Sequential substitutions in a minibinder against an MGMT family protein

The target was an MGMT family protein from Bacillota, and the binder was a 92-residue minibinder.

Target sequence: MTSFQKIVYEATKRIPFGKVATYQDIATMIGMPKAVRAVGNALHNNPEMITIPCHRIVNSRGGLARNFGFNGLNGQKALLENEGIVVKDYRVNLSVYRALTL
Starting binder sequence: MSSLEYEVTIKKKLKTKEGELELRGRLRVYEDGSMELEIAAFFDEAEIRRIKMFLGPSMRKRSPKELIEELFRYFEYNLREELKRLRRERRQ

The predicted pose of the binder on its target:
Amino acid sequence: MTSFQKIVYEATKRIPFGKVATYQDIATMIGMPKAVRAVGNALHNNPEMITIPCHRIVNSRGGLARNFGFNGLNGQKALLENEGIVVKDYRVNLSVYRALTL
Amino acid sequence: MSSLEYEVTIKKKLKTKEGELELRGRLRVYEDGSMELEIAAFFDEAEIRRIKMFLGPSMRKRSPKELIEELFRYFEYNLREELKRLRRERRQ
Repeated sequence: MTSFQKIVYEATKRIPFGKVATYQDIATMIGMPKAVRAVGNALHNNPEMITIPCHRIVNSRGGLARNFGFNGLNGQKALLENEGIVVKDYRVNLSVYRALTL
Repeated sequence: MSSLEYEVTIKKKLKTKEGELELRGRLRVYEDGSMELEIAAFFDEAEIRRIKMFLGPSMRKRSPKELIEELFRYFEYNLREELKRLRRERRQ
């Protein structure tokens, strides 16, 4: 696990249960706002789905990840819905669910 | 329509500061290779959460027990704040 991956994972852990953040939000939070693709790659390679809540990270339009590591779109949808987040057409409403303090 | 080939069920009970959490997991594997995973969480005997999903081919590399236990760990890690909230609400 690289130092960059560790920084991304620690930032991801700050997303509260029942809220989401975008890949850009994480990139900005770690002080590397241009590193959005690298953030996505670090999350895709995450070996621990449980302690690092990657399911809470969505794209800039609220869209879920097709390549989510536990059962793809349907896995991410199921985890988000379990947290009380409404998912419609594999998308969440950022104005409702985006974490404010990241 | 595929017939059930086998299923695995696991229960786990945890005593927490907030109360008793019971997790019930079931993975069904069908003869066509499709899989259905269902996990339910009970707090002090009341169902509070349930996840049900059909698993895609990439999940077949993992054993049924491992899949169920990963979702058990998800609930164990992620329900703590919810259980605190539920306990407070019942005291009001």

Structures and outcomes alike were computed: each verdict reports how a structure prediction model judged the interface, and none was measured in a laboratory.

Trial 1. The first trial applied L55H + G56N to the parent, here the starting design. Both positions lie in the loop after the binder's fourth strand. Leu55 packed against the target's Asn71, and Gly56 made a hydrogen bond to the same residue through its backbone. The pair was predicted to diminish binding strongly. The model no longer placed the binder with confidence, so no new contacts could be read. A likely reason is that both replacements were bulkier or more polar than a tight loop against Asn71 tolerates.

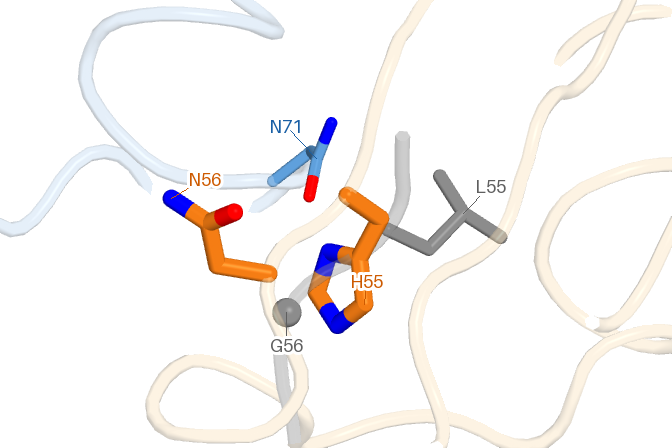
Close-up of L55H + G56N, with the old side chains in gray, the new ones in orange and the target's Asn71 in blue. Throughout, dashed lines are the polar contacts of just the one model drawn; the text follows the consensus of the predictions, so the two can differ.

Trial 2. The next set was R62L + Y74D + Y77F. Arg62, in a loop, only grazed the target's Phe70. On helix 2, Tyr74 packed on target Leu79 and hydrogen-bonded to Asn82 and Glu83, while Tyr77 packed on Ile50 and Thr51. Binding was predicted to diminish sharply, again without a trustworthy placement. Aspartate is small and acidic, so it probably could not replace the tyrosine's packing and would sit poorly near the target's Glu83. The shares of the other two substitutions remain unknown.

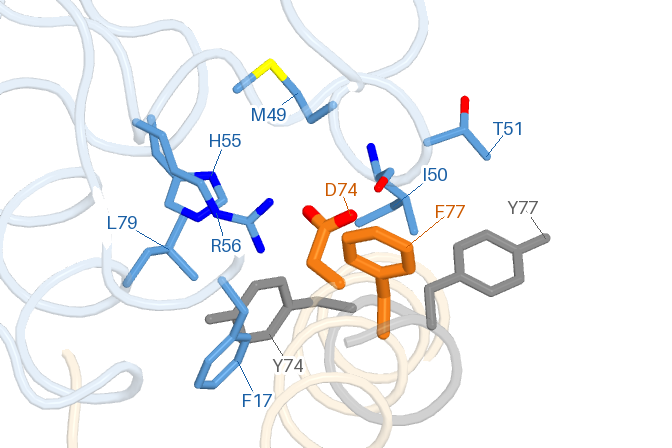
Close-up of Y74D and Y77F, laid onto the earlier design's pose, with target residues Phe17, Met49, Ile50, Thr51, His55, Arg56 and Leu79.

Trial 3. R49A + F54L + E70F was then tried on the same starting design. Arg49, on strand 4, packed on the target's Asn82 and its side chain hydrogen-bonded to that residue's backbone. Phe54, on the same strand, offered a backbone hydrogen bond to Asn71. Glu70, on helix 2, lay against Ile50 and Phe70. The set was predicted to boost binding, and all three substitutions were carried into the new parent. Ala49 kept only a slight touch on Asn82, Leu54 retained the backbone bond, and the binder's Phe70 reached Met49 as well as Ile50 and Phe70. Arg62 also gained a hydrogen bond to the backbone of Gly69, and Tyr74 gained packing on Ile50. An aromatic side chain plausibly suits this greasy patch better than a charged one, though the trial did not separate the three changes.

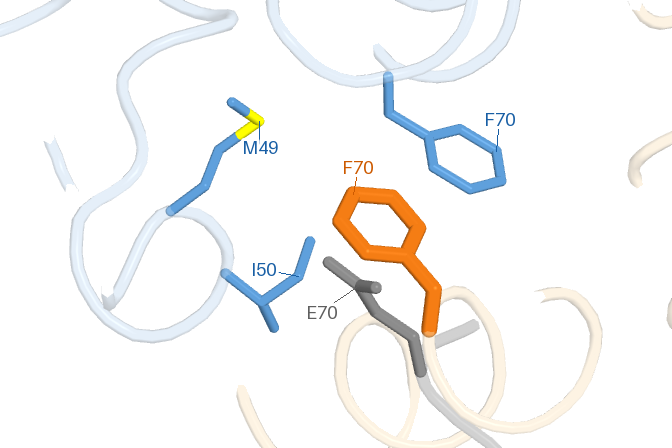
Close-up of E70F with target residues Met49, Ile50 and Phe70.

Trial 4. L71Y + F75V altered two helix 2 residues at the margin of the interface: in the parent, Leu71 lightly touched the target's Leu79, and Phe75 lightly touched Asn82. The double substitution was predicted to diminish binding severely. Tyr71 did gain packing on Leu79 and Asn82 and a hydrogen bond to Asn82, while Val75 brushed Ile50. However, the whole pose shifted, Leu37 lost target Phe70, and Met53 lost both Phe70 and Asn71. The larger tyrosine may have bought its local contacts at the expense of the hydrophobic ones elsewhere.

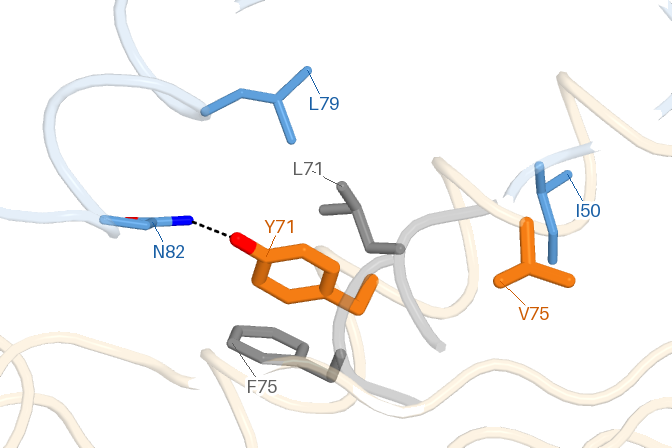
Close-up of L71Y and F75V with target residues Ile50, Leu79 and Asn82.

Trial 5. L37D + I51Q moved to the binder's strands. Leu37, on strand 3, packed on the target's Phe70, and Ile51, on strand 4, packed on Asn82. Together the substitutions were predicted to diminish binding by a large margin, and the model found no reliable arrangement of the two chains. Placing a negative charge against an aromatic ring is a probable cause at position 37. The effect of glutamine at 51 cannot be told apart from it.

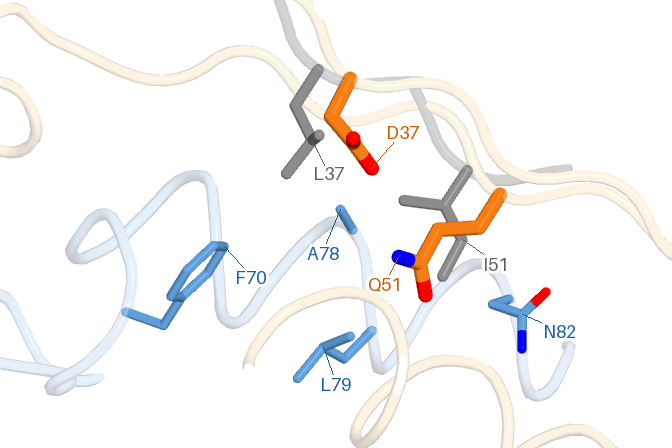
Close-up of I51Q and L37D, laid onto the earlier design's pose, with target residues Phe70, Ala78, Leu79 and Asn82.

Trial 6. A49V + F70W enlarged two side chains introduced in trial 3. Ala49 barely reached the target's Asn82, whereas the binder's Phe70 packed on Met49, Ile50 and Phe70. The pair was predicted to diminish binding, though less severely than the sets in trials 4 and 5. Val49 now packed on Asn82, and Trp70 kept all three of phenylalanine's partners. Tyr74 gained a hydrogen bond to His55 but lost its bond to Asn82; Arg62 lost Gly69, and Asn78 lost Arg56. The added bulk may have disturbed these surrounding polar contacts.

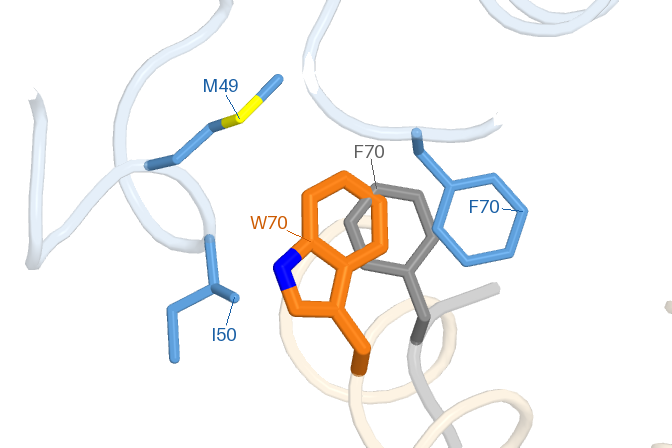
Close-up of F70W with target residues Met49, Ile50 and Phe70.

Trial 7. R62Y + L67R + F70E brought the original glutamate back to position 70. In the parent, the Arg62 side chain hydrogen-bonded to the backbone of the target's Gly69, Leu67 on helix 2 packed on Phe70, and the binder's Phe70 covered Met49, Ile50 and Phe70. Binding was predicted to diminish drastically, with no dependable pose. Two charged side chains had replaced hydrophobic ones on the face of helix 2 that met an apolar patch, which is a reasonable explanation, although Tyr62 may also have contributed.

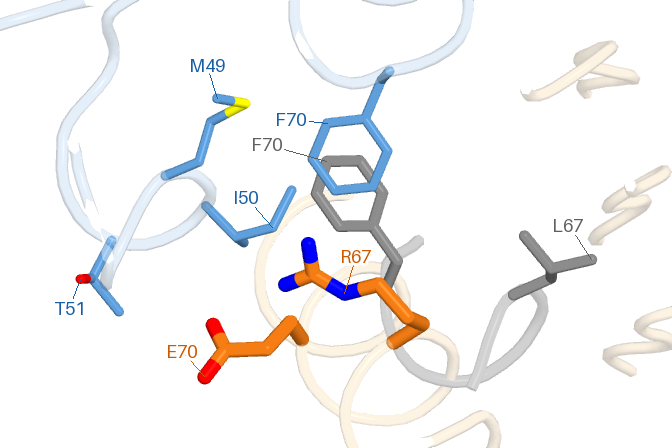
Close-up of F70E and L67R with target residues Met49, Ile50, Thr51 and Phe70.

Trial 8. M59Q + R73H + F75M changed one residue on helix 1 and two on helix 2. Met59 packed on the target's Phe70 and Asn71, Arg73 formed a salt bridge with Glu48, and Phe75 lightly touched Asn82. The set was predicted to diminish binding greatly. Gln59 held on to Asn71 but not Phe70; His73 packed on Ile50 in place of the salt bridge; Met75 touched Asn82 as lightly as before. Tyr74 also lost Ile50. The polar glutamine was probably a poorer partner for Phe70 than methionine, but the loss cannot be assigned to it alone.

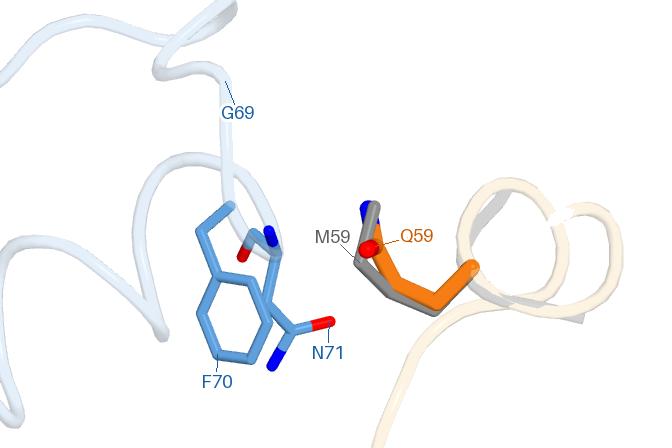
Close-up of M59Q with target residues Gly69, Phe70 and Asn71.

Trial 9. M53L + F75L + N78Y was the next combination. Met53, on strand 4, packed on the target's Phe70, Asn71 and Gly75. On helix 2, Phe75 skimmed Asn82, and Asn78 hydrogen-bonded to Arg56. The outcome was a large predicted drop in binding, and the binder could not be placed with confidence. Tyr78 was much bulkier than the asparagine it replaced and may not have fitted beside Arg56, but the three substitutions were not tested separately.

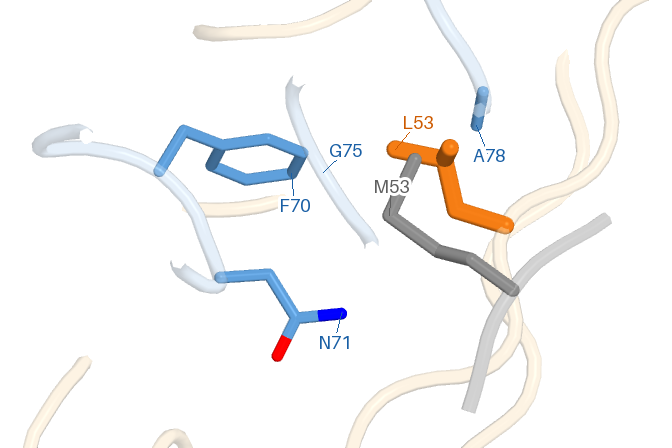
Close-up of M53L with target residues Phe70, Asn71, Gly75 and Ala78.

Trial 10. M53Y + L55Y put two tyrosines near the end of strand 4. Met53 contacted the target's Phe70, Asn71 and Gly75, and Leu55, in the following loop, packed on Asn71. The pair was predicted to diminish binding heavily, and no convincing interface was modelled. Two rigid aromatic rings in place of slimmer aliphatic chains were perhaps too large for this closely packed region.

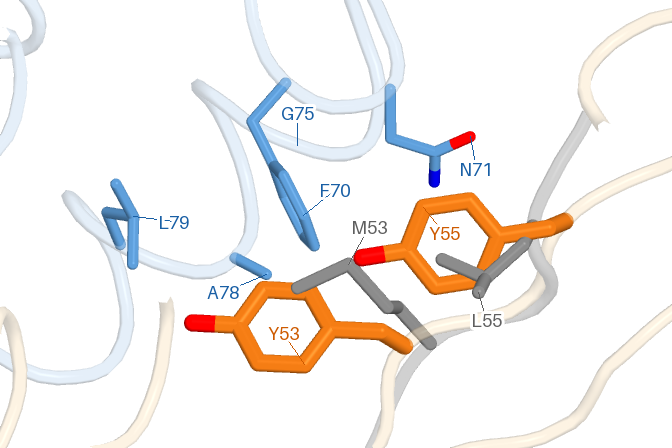
Close-up of M53Y and L55Y, laid onto the earlier design's pose, with target residues Phe70, Asn71, Gly75, Ala78 and Leu79.

Trial 11. R62L + F70H + F75Y returned to three positions already examined. The Arg62 side chain hydrogen-bonded to the backbone of the target's Gly69, the binder's Phe70 packed on Met49, Ile50 and Phe70, and Phe75 just touched Asn82. Binding was predicted to diminish sharply. Leu62 had no steady partner, and His70 kept Ile50 and Phe70 but lost Met49. Tyr75 gained a hydrogen bond to Asn82, and Tyr77 gained packing on Lys13, yet neither offset the decline. Histidine is more polar than phenylalanine, which may have weakened its hold on the hydrophobic patch.

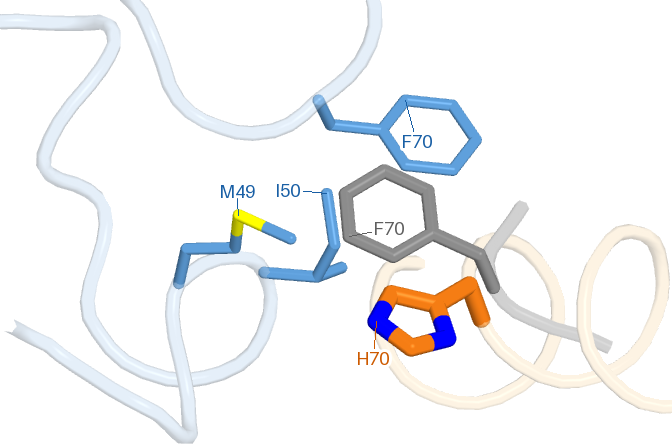
Close-up of F70H with target residues Met49, Ile50 and Phe70.

Trial 12. R62K + Y77R was applied to the design from trial 3, still the parent. The side chain of Arg62 hydrogen-bonded to the backbone of Gly69. Tyr77 packed on Ile50 and Thr51 of the target, and its side chain hydrogen-bonded to the backbone of Thr51. The pair was predicted to boost binding, and both substitutions entered the new parent. Lys62 had no steady target contact. Arg77 gave up Ile50 but still packed on Thr51 and hydrogen-bonded to it. Arginine's long polar side chain is compatible with that threonine, but the listed contacts do not explain the improvement.

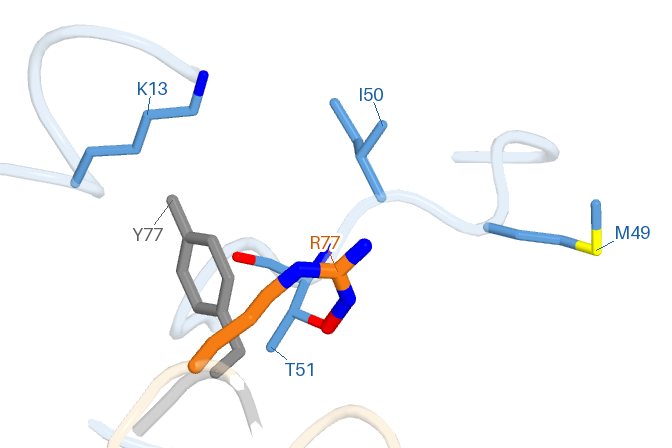
Close-up of Y77R with target residues Lys13, Met49, Ile50 and Thr51.

Trial 13. L55Y + L67R + E81D was tested on this updated parent. Leu55 packed on the target's Asn71, Leu67 on Phe70, and Glu81, further along helix 2, on Phe17. The combination was predicted to diminish binding profoundly, leaving no pose worth interpreting. Arg67 again set a charge where a hydrophobic side chain had met Phe70, a plausible source of trouble, while the parts played by Tyr55 and Asp81 stayed unresolved.

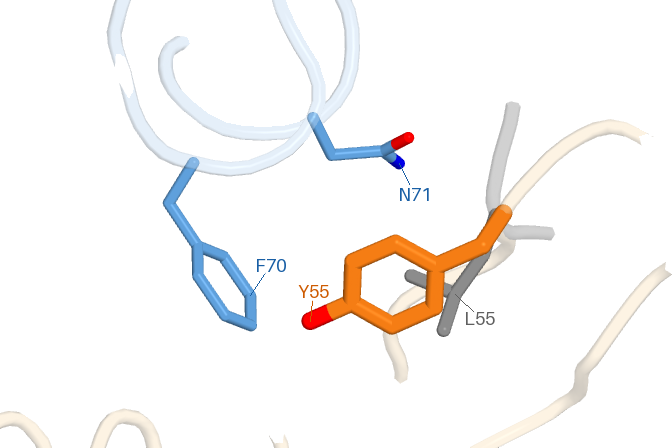
Close-up of L55Y, laid onto the earlier design's pose, with target residues Phe70 and Asn71.

Trial 14. F70V + Y74W + E82D all fell on helix 2. The binder's Phe70 packed on the target's Phe70. Tyr74 packed on His55, Leu79 and Glu83 and hydrogen-bonded to Asn82 and Glu83. Glu82 packed on Phe17 and hydrogen-bonded to Asn82. Binding was predicted to diminish markedly, far below the parent. Val70 touched Ile50 and Phe70, and Trp74 packed on Ile50, His55 and Leu79, but the hydrogen bonds from positions 74 and 82 disappeared. Asp82 kept only Phe17. The lost polar contacts probably outweighed the extra packing.

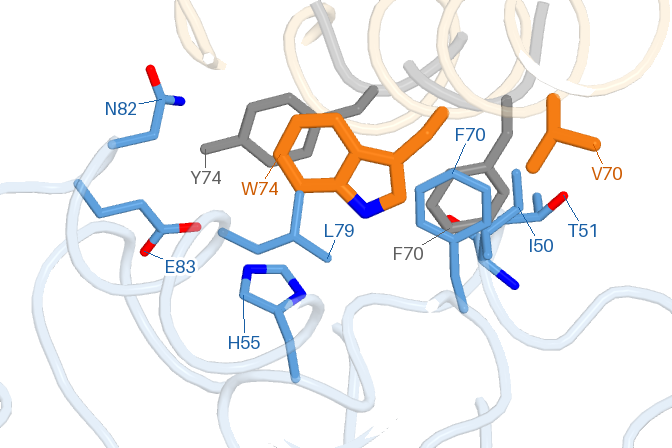
Close-up of Y74W and F70V with target residues Ile50, Thr51, His55, Phe70, Leu79, Asn82 and Glu83.

Trial 15. M53L + R73V paired a modest change on strand 4 with the loss of a charge on helix 2. Met53 packed on the target's Phe70, Asn71 and Gly75; Arg73 only grazed Thr51. The pair was predicted to diminish binding, though not as steeply as the set in trial 14. Leu53 contacted Phe70 and Ala78 but no longer Asn71 or Gly75, Val73 grazed Ile50, and Leu67 lost Phe70. Leucine's shorter reach may account for part of this.

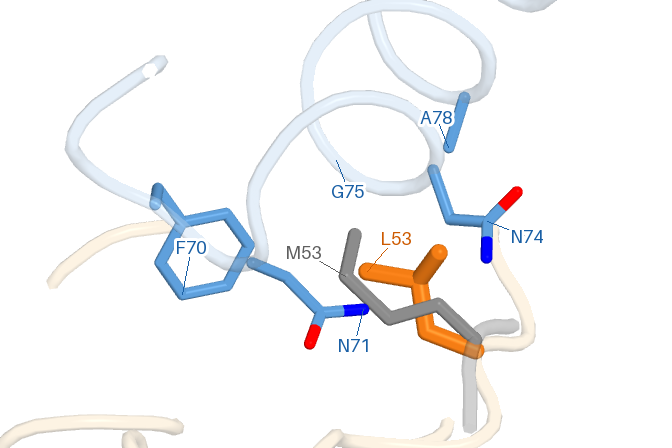
Close-up of M53L with target residues Phe70, Asn71, Asn74, Gly75 and Ala78.

Trial 16. M59F + F70E combined a larger side chain on helix 1 with the original glutamate on helix 2. Met59 packed on the target's Phe70 and Asn71, and the binder's Phe70 packed on Phe70. The substitutions were predicted to diminish binding very strongly, and the model reached no firm placement. Glutamate's charge was again a likely poor match for the aromatic surface; whether Phe59 also did harm was not isolated.

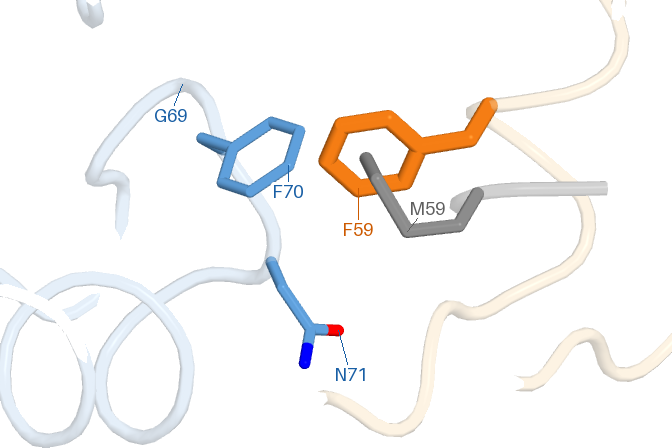
Close-up of M59F with target residues Gly69, Phe70 and Asn71.

Trial 17. L37N + L55V + F70M altered three hydrophobic contacts together. Leu37 and the binder's Phe70 both packed on the target's Phe70, and Leu55 packed on Asn71. The set was predicted to diminish binding by a wide margin, with no confident arrangement to inspect. Asn37 introduced polarity opposite an aromatic ring, which may have hurt, but the milder changes at 55 and 70 cannot be cleared or blamed.

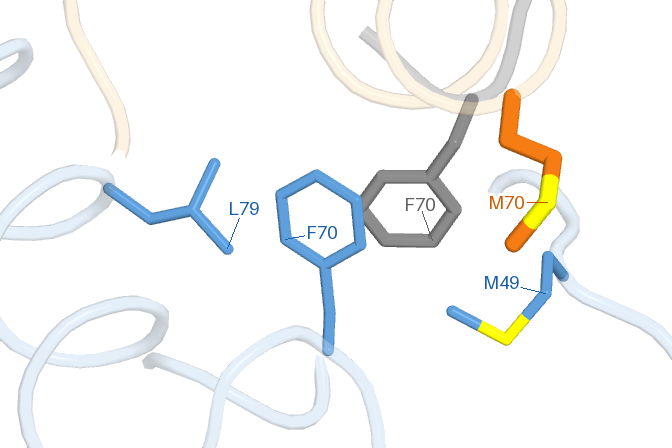
Close-up of F70M with target residues Met49, Phe70 and Leu79.

The best design overall was therefore the one from trial 12, carrying R49A + F54L + R62K + E70F + Y77R. It was predicted to bind far better than the starting design, with a confidently modelled interface.

Final binder sequence: MSSLEYEVTIKKKLKTKEGELELRGRLRVYEDGSMELEIAAFFDEAEIARIKMLLGPSMRKKSPKELIEFLFRYFERNLREELKRLRRERRQ

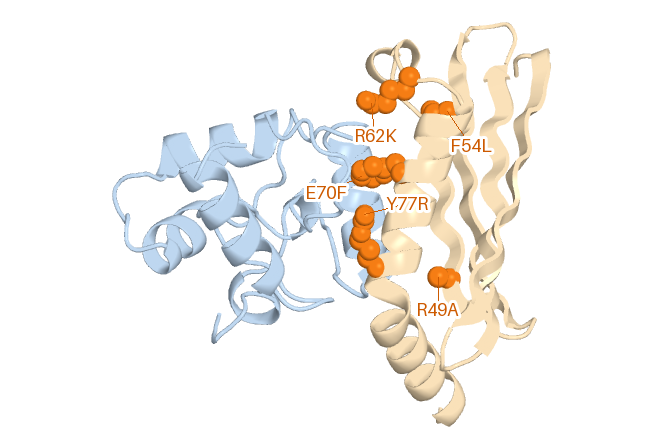
The whole final complex, with the target in pale blue, the binder in pale orange and the side chains that differ from the start as orange spheres.

What the predictions favor against this target is a hydrophobic cluster around its Phe70, bordered by specific polar contacts. Binder positions 37, 53, 59, 67 and 70 form that cluster. Leucine at 37 and 67, methionine at 53 and 59, and phenylalanine at 70 were the best choices seen. Charged or polar replacements are best avoided there: aspartate or asparagine at 37, arginine at 67, glutamine at 59, and glutamate or histidine at 70 all appeared in sets that fared much worse. Size seems to matter too, since tryptophan, valine and methionine at 70 also came with losses, as did leucine and tyrosine at 53.

Beside the cluster, the loop at 55 and 56 meets Asn71. Leucine and glycine are the safer choices, as every set that altered them lost heavily. Tyrosine at 74 combines packing on Leu79 with hydrogen bonds to Asn82 and Glu83, and neither aspartate nor tryptophan came through in its place. Phenylalanine at 75 was likewise never improved upon. Near Thr51, arginine at 77 is favored, at least together with lysine at 62.

These lessons keep one doubt throughout: every trial changed at least two residues, so no single substitution was proved responsible for its outcome.